# Shaping a minibinder against an Enterobacteriaceae orphan protein

Our target is an orphan protein from Enterobacteriaceae, or possibly one domain of it.

Here is its sequence: MFIVTALMITAPAVAKTPTNNLWDFIVYIKAATRHLTIDTVAQFPLSLTLDNQNEYVNFYQSNAVLLDDGSQIDDIDVRLRRIPKEQSAFISFSLKGQCVTLAQVRQHYSPLKITDTPRGHSVYEVTSYTAMLNDDQDVSFSFAEINPKCLSGVVIDHRE

The site we will look at is a surface of strands with loops alongside, and our binder is a helical protein of 86 residues.

We start from this design: MTEEEKIKLKENFDELIFLLADLVKKGIPKKIRKEIIAVLDELGKENYSKEILKKLKNVIKKAIPFGNESDKKKIKKIYEEIKKLL

Predicted complex (target, then binder):
């Protein structure tokens, strides 16, 4: 199929993000965001809708994704920055429908470094654990005070 | 200021701290993040001095362009509530 694609290469229905489980989803989305630019938004594996933009940032959202294990990826927030320099992508999402524990995160991402802690002002504040990967992106896993045993959110961002 | 008003003011500042701390995690450039966090630390100590409030106004102005419409609306709303109590 893929003729043009005869010009490009690859993929297992490039437009479709793996939905088996959270870990496959993260791997695929992280790879897709690494080189995301304003000119390549249409090729992103999630259907991105531009919500707003200004001279610094384009803000996109996408529909929720139901994973095969019954968990739900929600609140998908993609931000494509132009400042301070070349374009860089940020993506965050929440996880619902399944309780993913810190132990499960450590099984897939290790070592982890605590990069954020609650300040004592709201039960919605998080402890965030960031994976020490060997590339130019960080993946962070957040656990909110209101439900501290279960993963509440994931952030994938370029390292500054 | 009455005791009730002091309690309400602290509650509003705590909500603002939460909203700005949340925004900081959503892809704000490192230099701006550091400025915001410094102000939030002072507000967390309940330092509502004129000097800190001036810095707060400045960091909100710098942060707003990096927030989506929901972020902006929430922050502006709570900041206006704080100003009414001051």

The target's strands present D77, R79 and F90, with N54, V57, F59 and the loop residue Y56 nearby. Another target loop carries R119, H121, S122, Y124 and E125. All the structures are modelled, so every effect on binding is an estimate that no experiment has checked.

We compare each mutant with the incumbent, the best design so far, on which it is built.

## The binder's loops and their neighbours

Let's begin with G67M, which is predicted to impair binding. The binder's G67 sits in a loop and only grazes target F59 and R79. With methionine there, the binder cannot be placed reliably, so we have no new contacts to inspect, and the old ones don't explain the result.

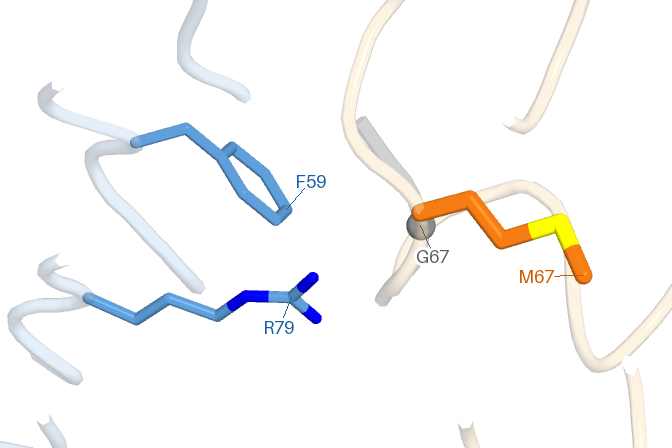
G67M beside target F59 and R79, with the old side chain in gray, the new one in orange and target residues in blue. Here and below, any dashes link polar atoms that lie close in one sampled model; some don't hold up in repeat predictions, and the text doesn't count them.

With K30M+R33K, both in helix 2, the modelled interaction gets weaker. The binder's K30 has no consistent partner, while its R33 forms a salt bridge with target E160. The mutant's pose is uncertain. Lysine keeps the charge but may reach E160 less well than arginine, although we cannot assign the loss to either change.

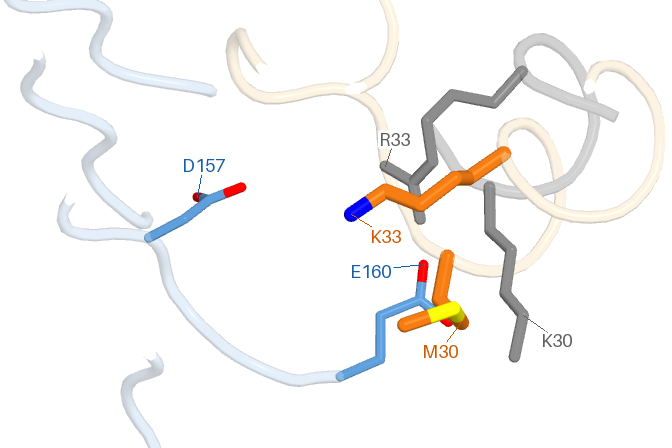
K30M+R33K, shown with target D157 and E160.

K30E+F66L comes out behind in the prediction, with no settled pose. In helix 3, the binder's F66 rests against target Y56, and its backbone hydrogen-bonds to target R79. Leucine may be a poorer partner for a tyrosine ring, but the charge reversal at binder position 30 could also be responsible.

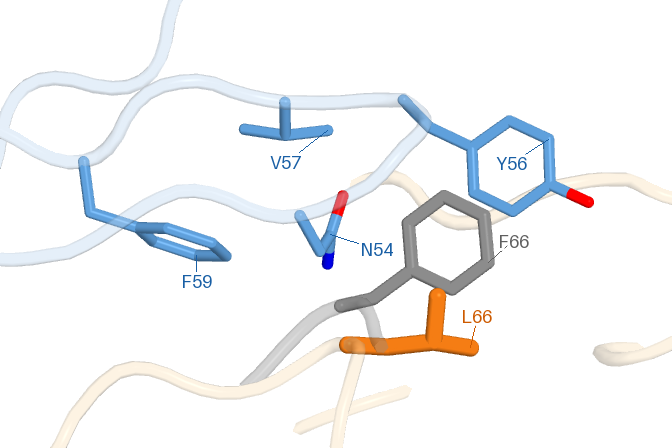
F66L among target N54, Y56, V57 and F59.

K26L is expected to reduce affinity. This lysine, in the loop after helix 1, lies against target R79 and F90. You might think that removing a positive charge beside an arginine would help, yet the leucine mutant finds no dependable placement. Perhaps lysine's long, flexible chain and polar tip suit this mixed surface despite the repulsion.

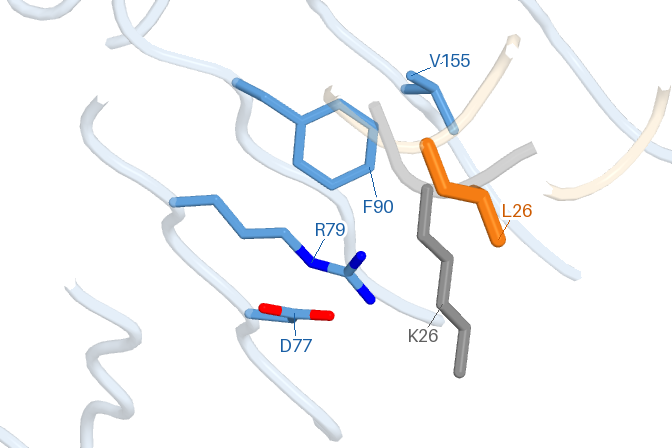
K26L with target D77, R79, F90 and V155.

## Glycines facing target H121 and R81

Back in helix 2, G44L is predicted to be damaging. The glycine makes only glancing contact with target H121, and the mutant's position is unresolved. A plausible reading is that a greasy side chain has little to offer the polar groups of target H121 and R119.

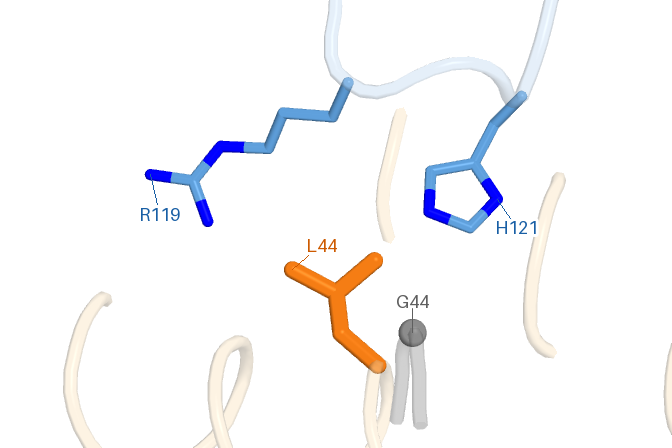
G44L near target R119 and H121.

G27Q makes the modelled interaction much weaker. The binder's G27 just brushes target R81, and glutamine leaves us without a trustworthy complex. Glycine allows backbone angles that other residues strain to adopt, so the loop may need it to turn, or there may be no room for a side chain. The starting design remains the incumbent.

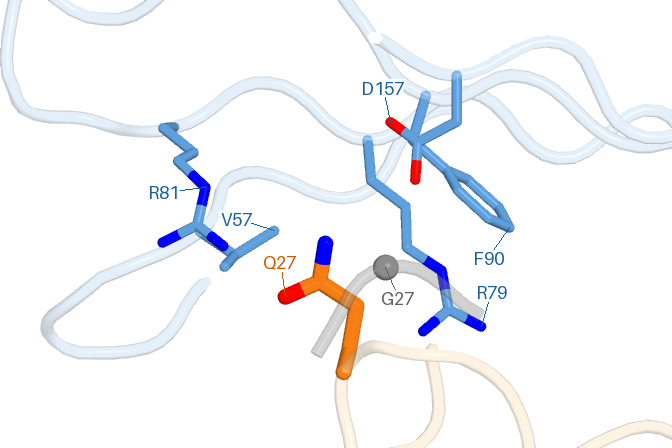
G27Q with target V57, R79, R81, F90 and D157.

## Helix 1 and target Y124

F18K+G67F comes out far ahead in the prediction. In helix 1, the binder's F18 lay across target S122, Y124 and E125, and lysine keeps only the contact with Y124. The binder's new F67 merely skims target F59.

Elsewhere, binder K26 gains a hydrogen bond to target S92, while binder I37 and E69 settle against target R119 and N52, respectively. The binder also gives things up: its K25 loses a salt bridge to target D116, and its D14 and N68 stop packing against target H121 and F59. These trades don't obviously explain so large a gain. Both changes go forward in the new incumbent.

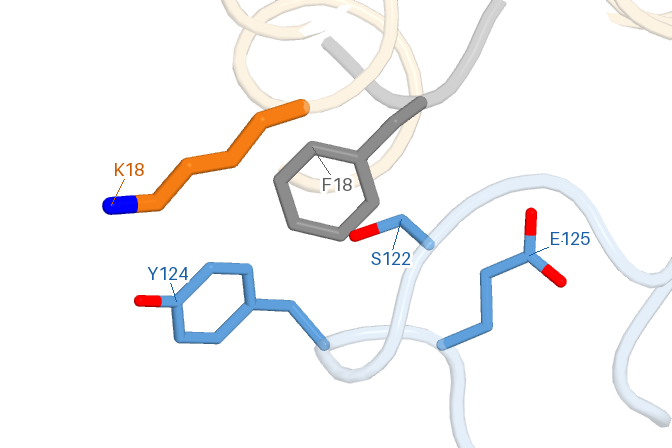
F18K beside target S122, Y124 and E125.

K18F, which undoes one of those changes, is expected to reduce affinity sharply. The lysine was touching target Y124, and without it the pose becomes uncertain. So G67F alone cannot sustain the gain. In this background the binder's K18 matters, though its contacts don't tell us why, and it stays.

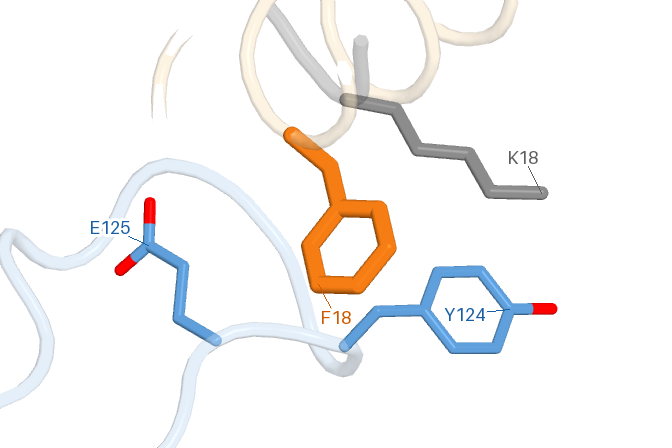
K18F with target Y124 and E125.

## Around the target's arginines, R79 and R119

F66Y is predicted to be tolerated, leaving binding about the same. Like the incumbent's phenylalanine, tyrosine lies against target Y56 and V57 and keeps the backbone hydrogen bond to target R79. The added hydroxyl seems to contribute little, and the incumbent keeps F66.

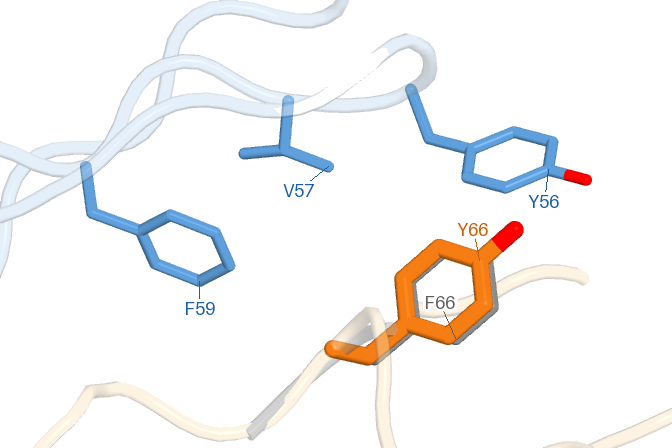
F66Y alongside target Y56, V57 and F59.

With K26I+F66W, the modelled interaction gets far weaker and no clear pose emerges. In this incumbent, binder K26 forms a salt bridge with target D77 and a hydrogen bond with target S92, and isoleucine's side chain can make neither. Tryptophan, meanwhile, may be too large for the space by target Y56 and V57. Either change, or both, could account for the drop.

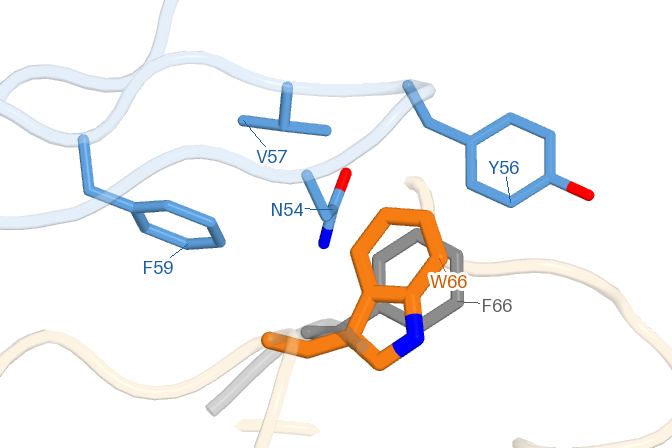
F66W among target N54, Y56, V57 and F59.

D41Y is predicted to impair binding severely. From helix 2, the binder's D41 makes a salt bridge with target R119, whereas the tyrosine mutant cannot be positioned with any certainty. The likely cost is the lost charge pairing, perhaps compounded by the bulk of the ring.

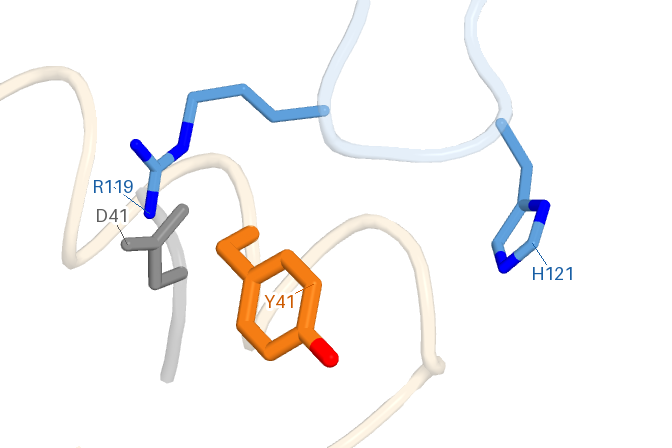
D41Y near target R119 and H121.

K26L, now made on the F18K+G67F incumbent, falls far behind in the prediction, again without a reliable pose. Leucine could in principle lean on target R79 and F90, but it cannot replace lysine's bonds to target D77 and S92. As a single change, it suggests that hydrophobic contact alone is not enough here. The incumbent stands.

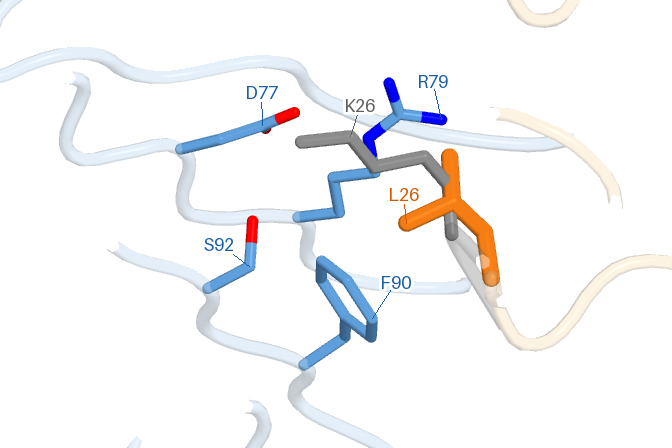
K26L laid onto the earlier design's pose, with target D77, R79, F90 and S92.

## Along the target loop from R119 to E125

G44D is expected to enhance affinity. Where glycine hardly reached target H121, aspartate hydrogen-bonds to it, and also lies against target R119 and forms a salt bridge with it. Compare the leucine we saw here earlier: the benefit appears to come from complementary chemistry more than from filling space.

Further off, binder D14 gains a hydrogen bond to target H121, and binder K25 packs and pairs with target D116. The bond from binder K26 to target S92 goes, as does the contact between binder I37 and target R119. We carry G44D forward.

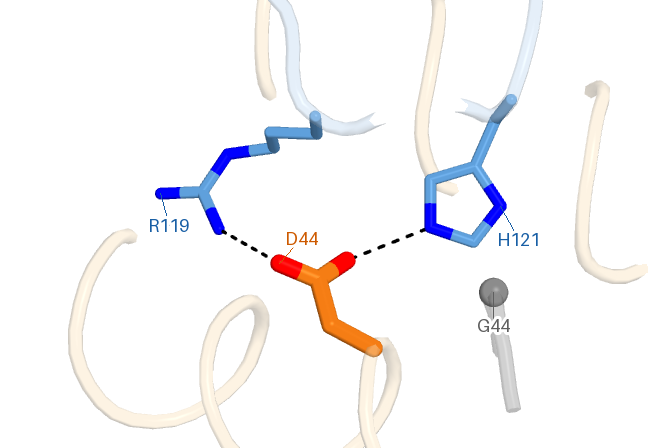
G44D with target R119 and H121.

On this incumbent, K18F is predicted to be advantageous. Lysine touched only target Y124, while phenylalanine spreads over target S122, Y124 and E125. Notice that the same change fell far behind before, and the only difference in background is binder D44. Possibly the aspartate holds this target loop in a way that lets the ring's broader contact pay off. The new incumbent has F18 again.

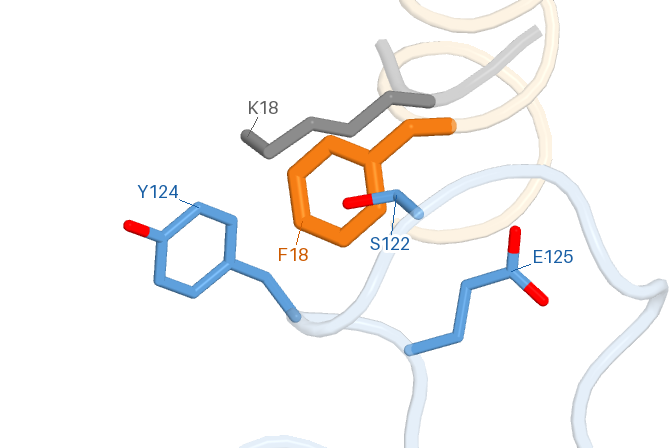
K18F beside target S122, Y124 and E125.

D44Q weakens the modelled interaction. Glutamine still rests on target R119, but the salt bridge and the hydrogen bond to target H121 both disappear. A neutral amide apparently cannot stand in for the carboxylate.

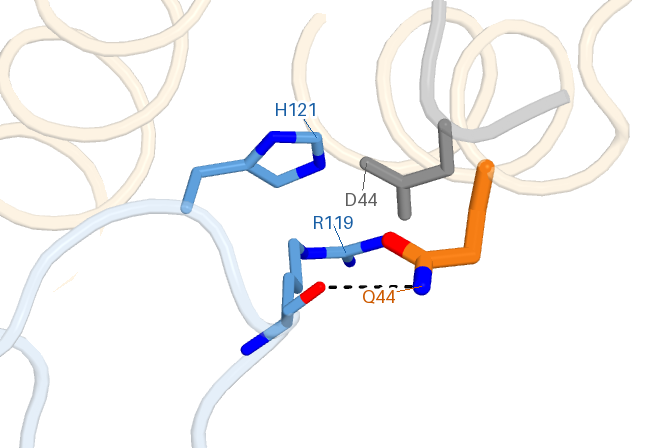
D44Q near target R119 and H121.

D44E comes out behind in the prediction. Glutamate keeps the salt bridge to target R119 and touches both that residue and target H121, but the hydrogen bond to the histidine is missing. Charge alone seems insufficient, since the extra methylene probably carries the carboxylate out of position for that bond. Aspartate stays.

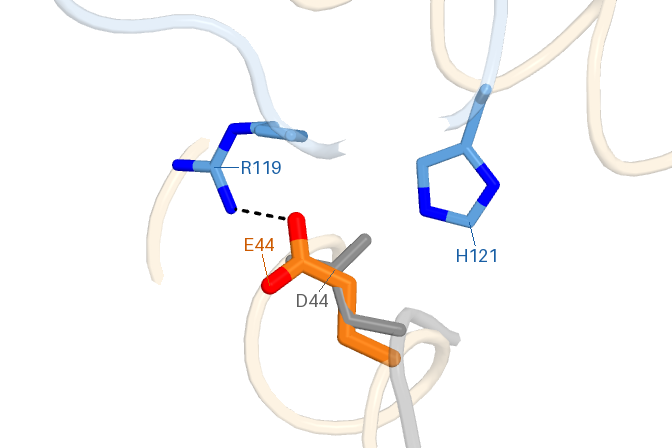
D44E with target R119 and H121.

## The interface as a whole

The best design overall is the starting sequence with G44D+G67F. It comes out far ahead of the start in the prediction, and its interface is modelled with confidence.

Here is its sequence: MTEEEKIKLKENFDELIFLLADLVKKGIPKKIRKEIIAVLDELDKENYSKEILKKLKNVIKKAIPFFNESDKKKIKKIYEEIKKLL

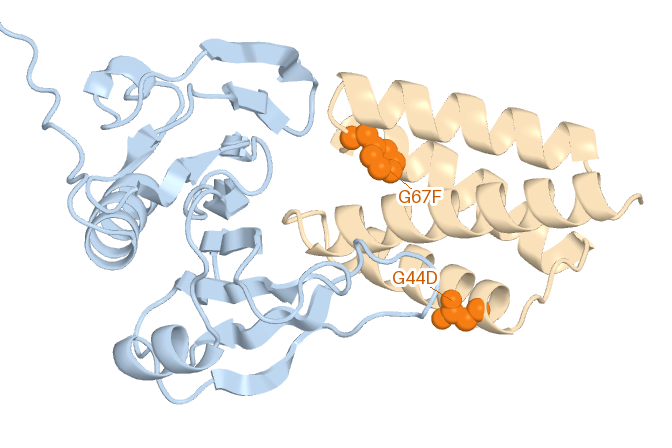
The whole final complex, with the target in pale blue, the binder in pale orange and the side chains from G44D+G67F as orange spheres.

So what does this target want from a binder? At the target's R119 and H121, the predictions favor aspartates at binder positions 41 and 44. Both pair with the arginine, and the one at 44 also bonds to the histidine, which the binder's D14 and I17 contact too. With that arrangement in place, they favor phenylalanine at binder position 18, across target S122, Y124 and E125. Without binder D44, lysine does much better there.

Toward the strands, they favor lysine at binder position 26, reaching target D77, followed by glycine at 27, whose backbone bonds to target R81 in the final model. Binder position 66 accepts phenylalanine or tyrosine against target Y56 and V57. Salt bridges from binder K25 and R33 to target D116 and E160 support the interface, while the contribution of binder F67 remains unclear.

On the binder, the predictions argue against leucine at 26, glutamine at 27, tyrosine at 41, methionine at 67, and a hydrophobic, neutral or longer side chain in place of the aspartate at 44.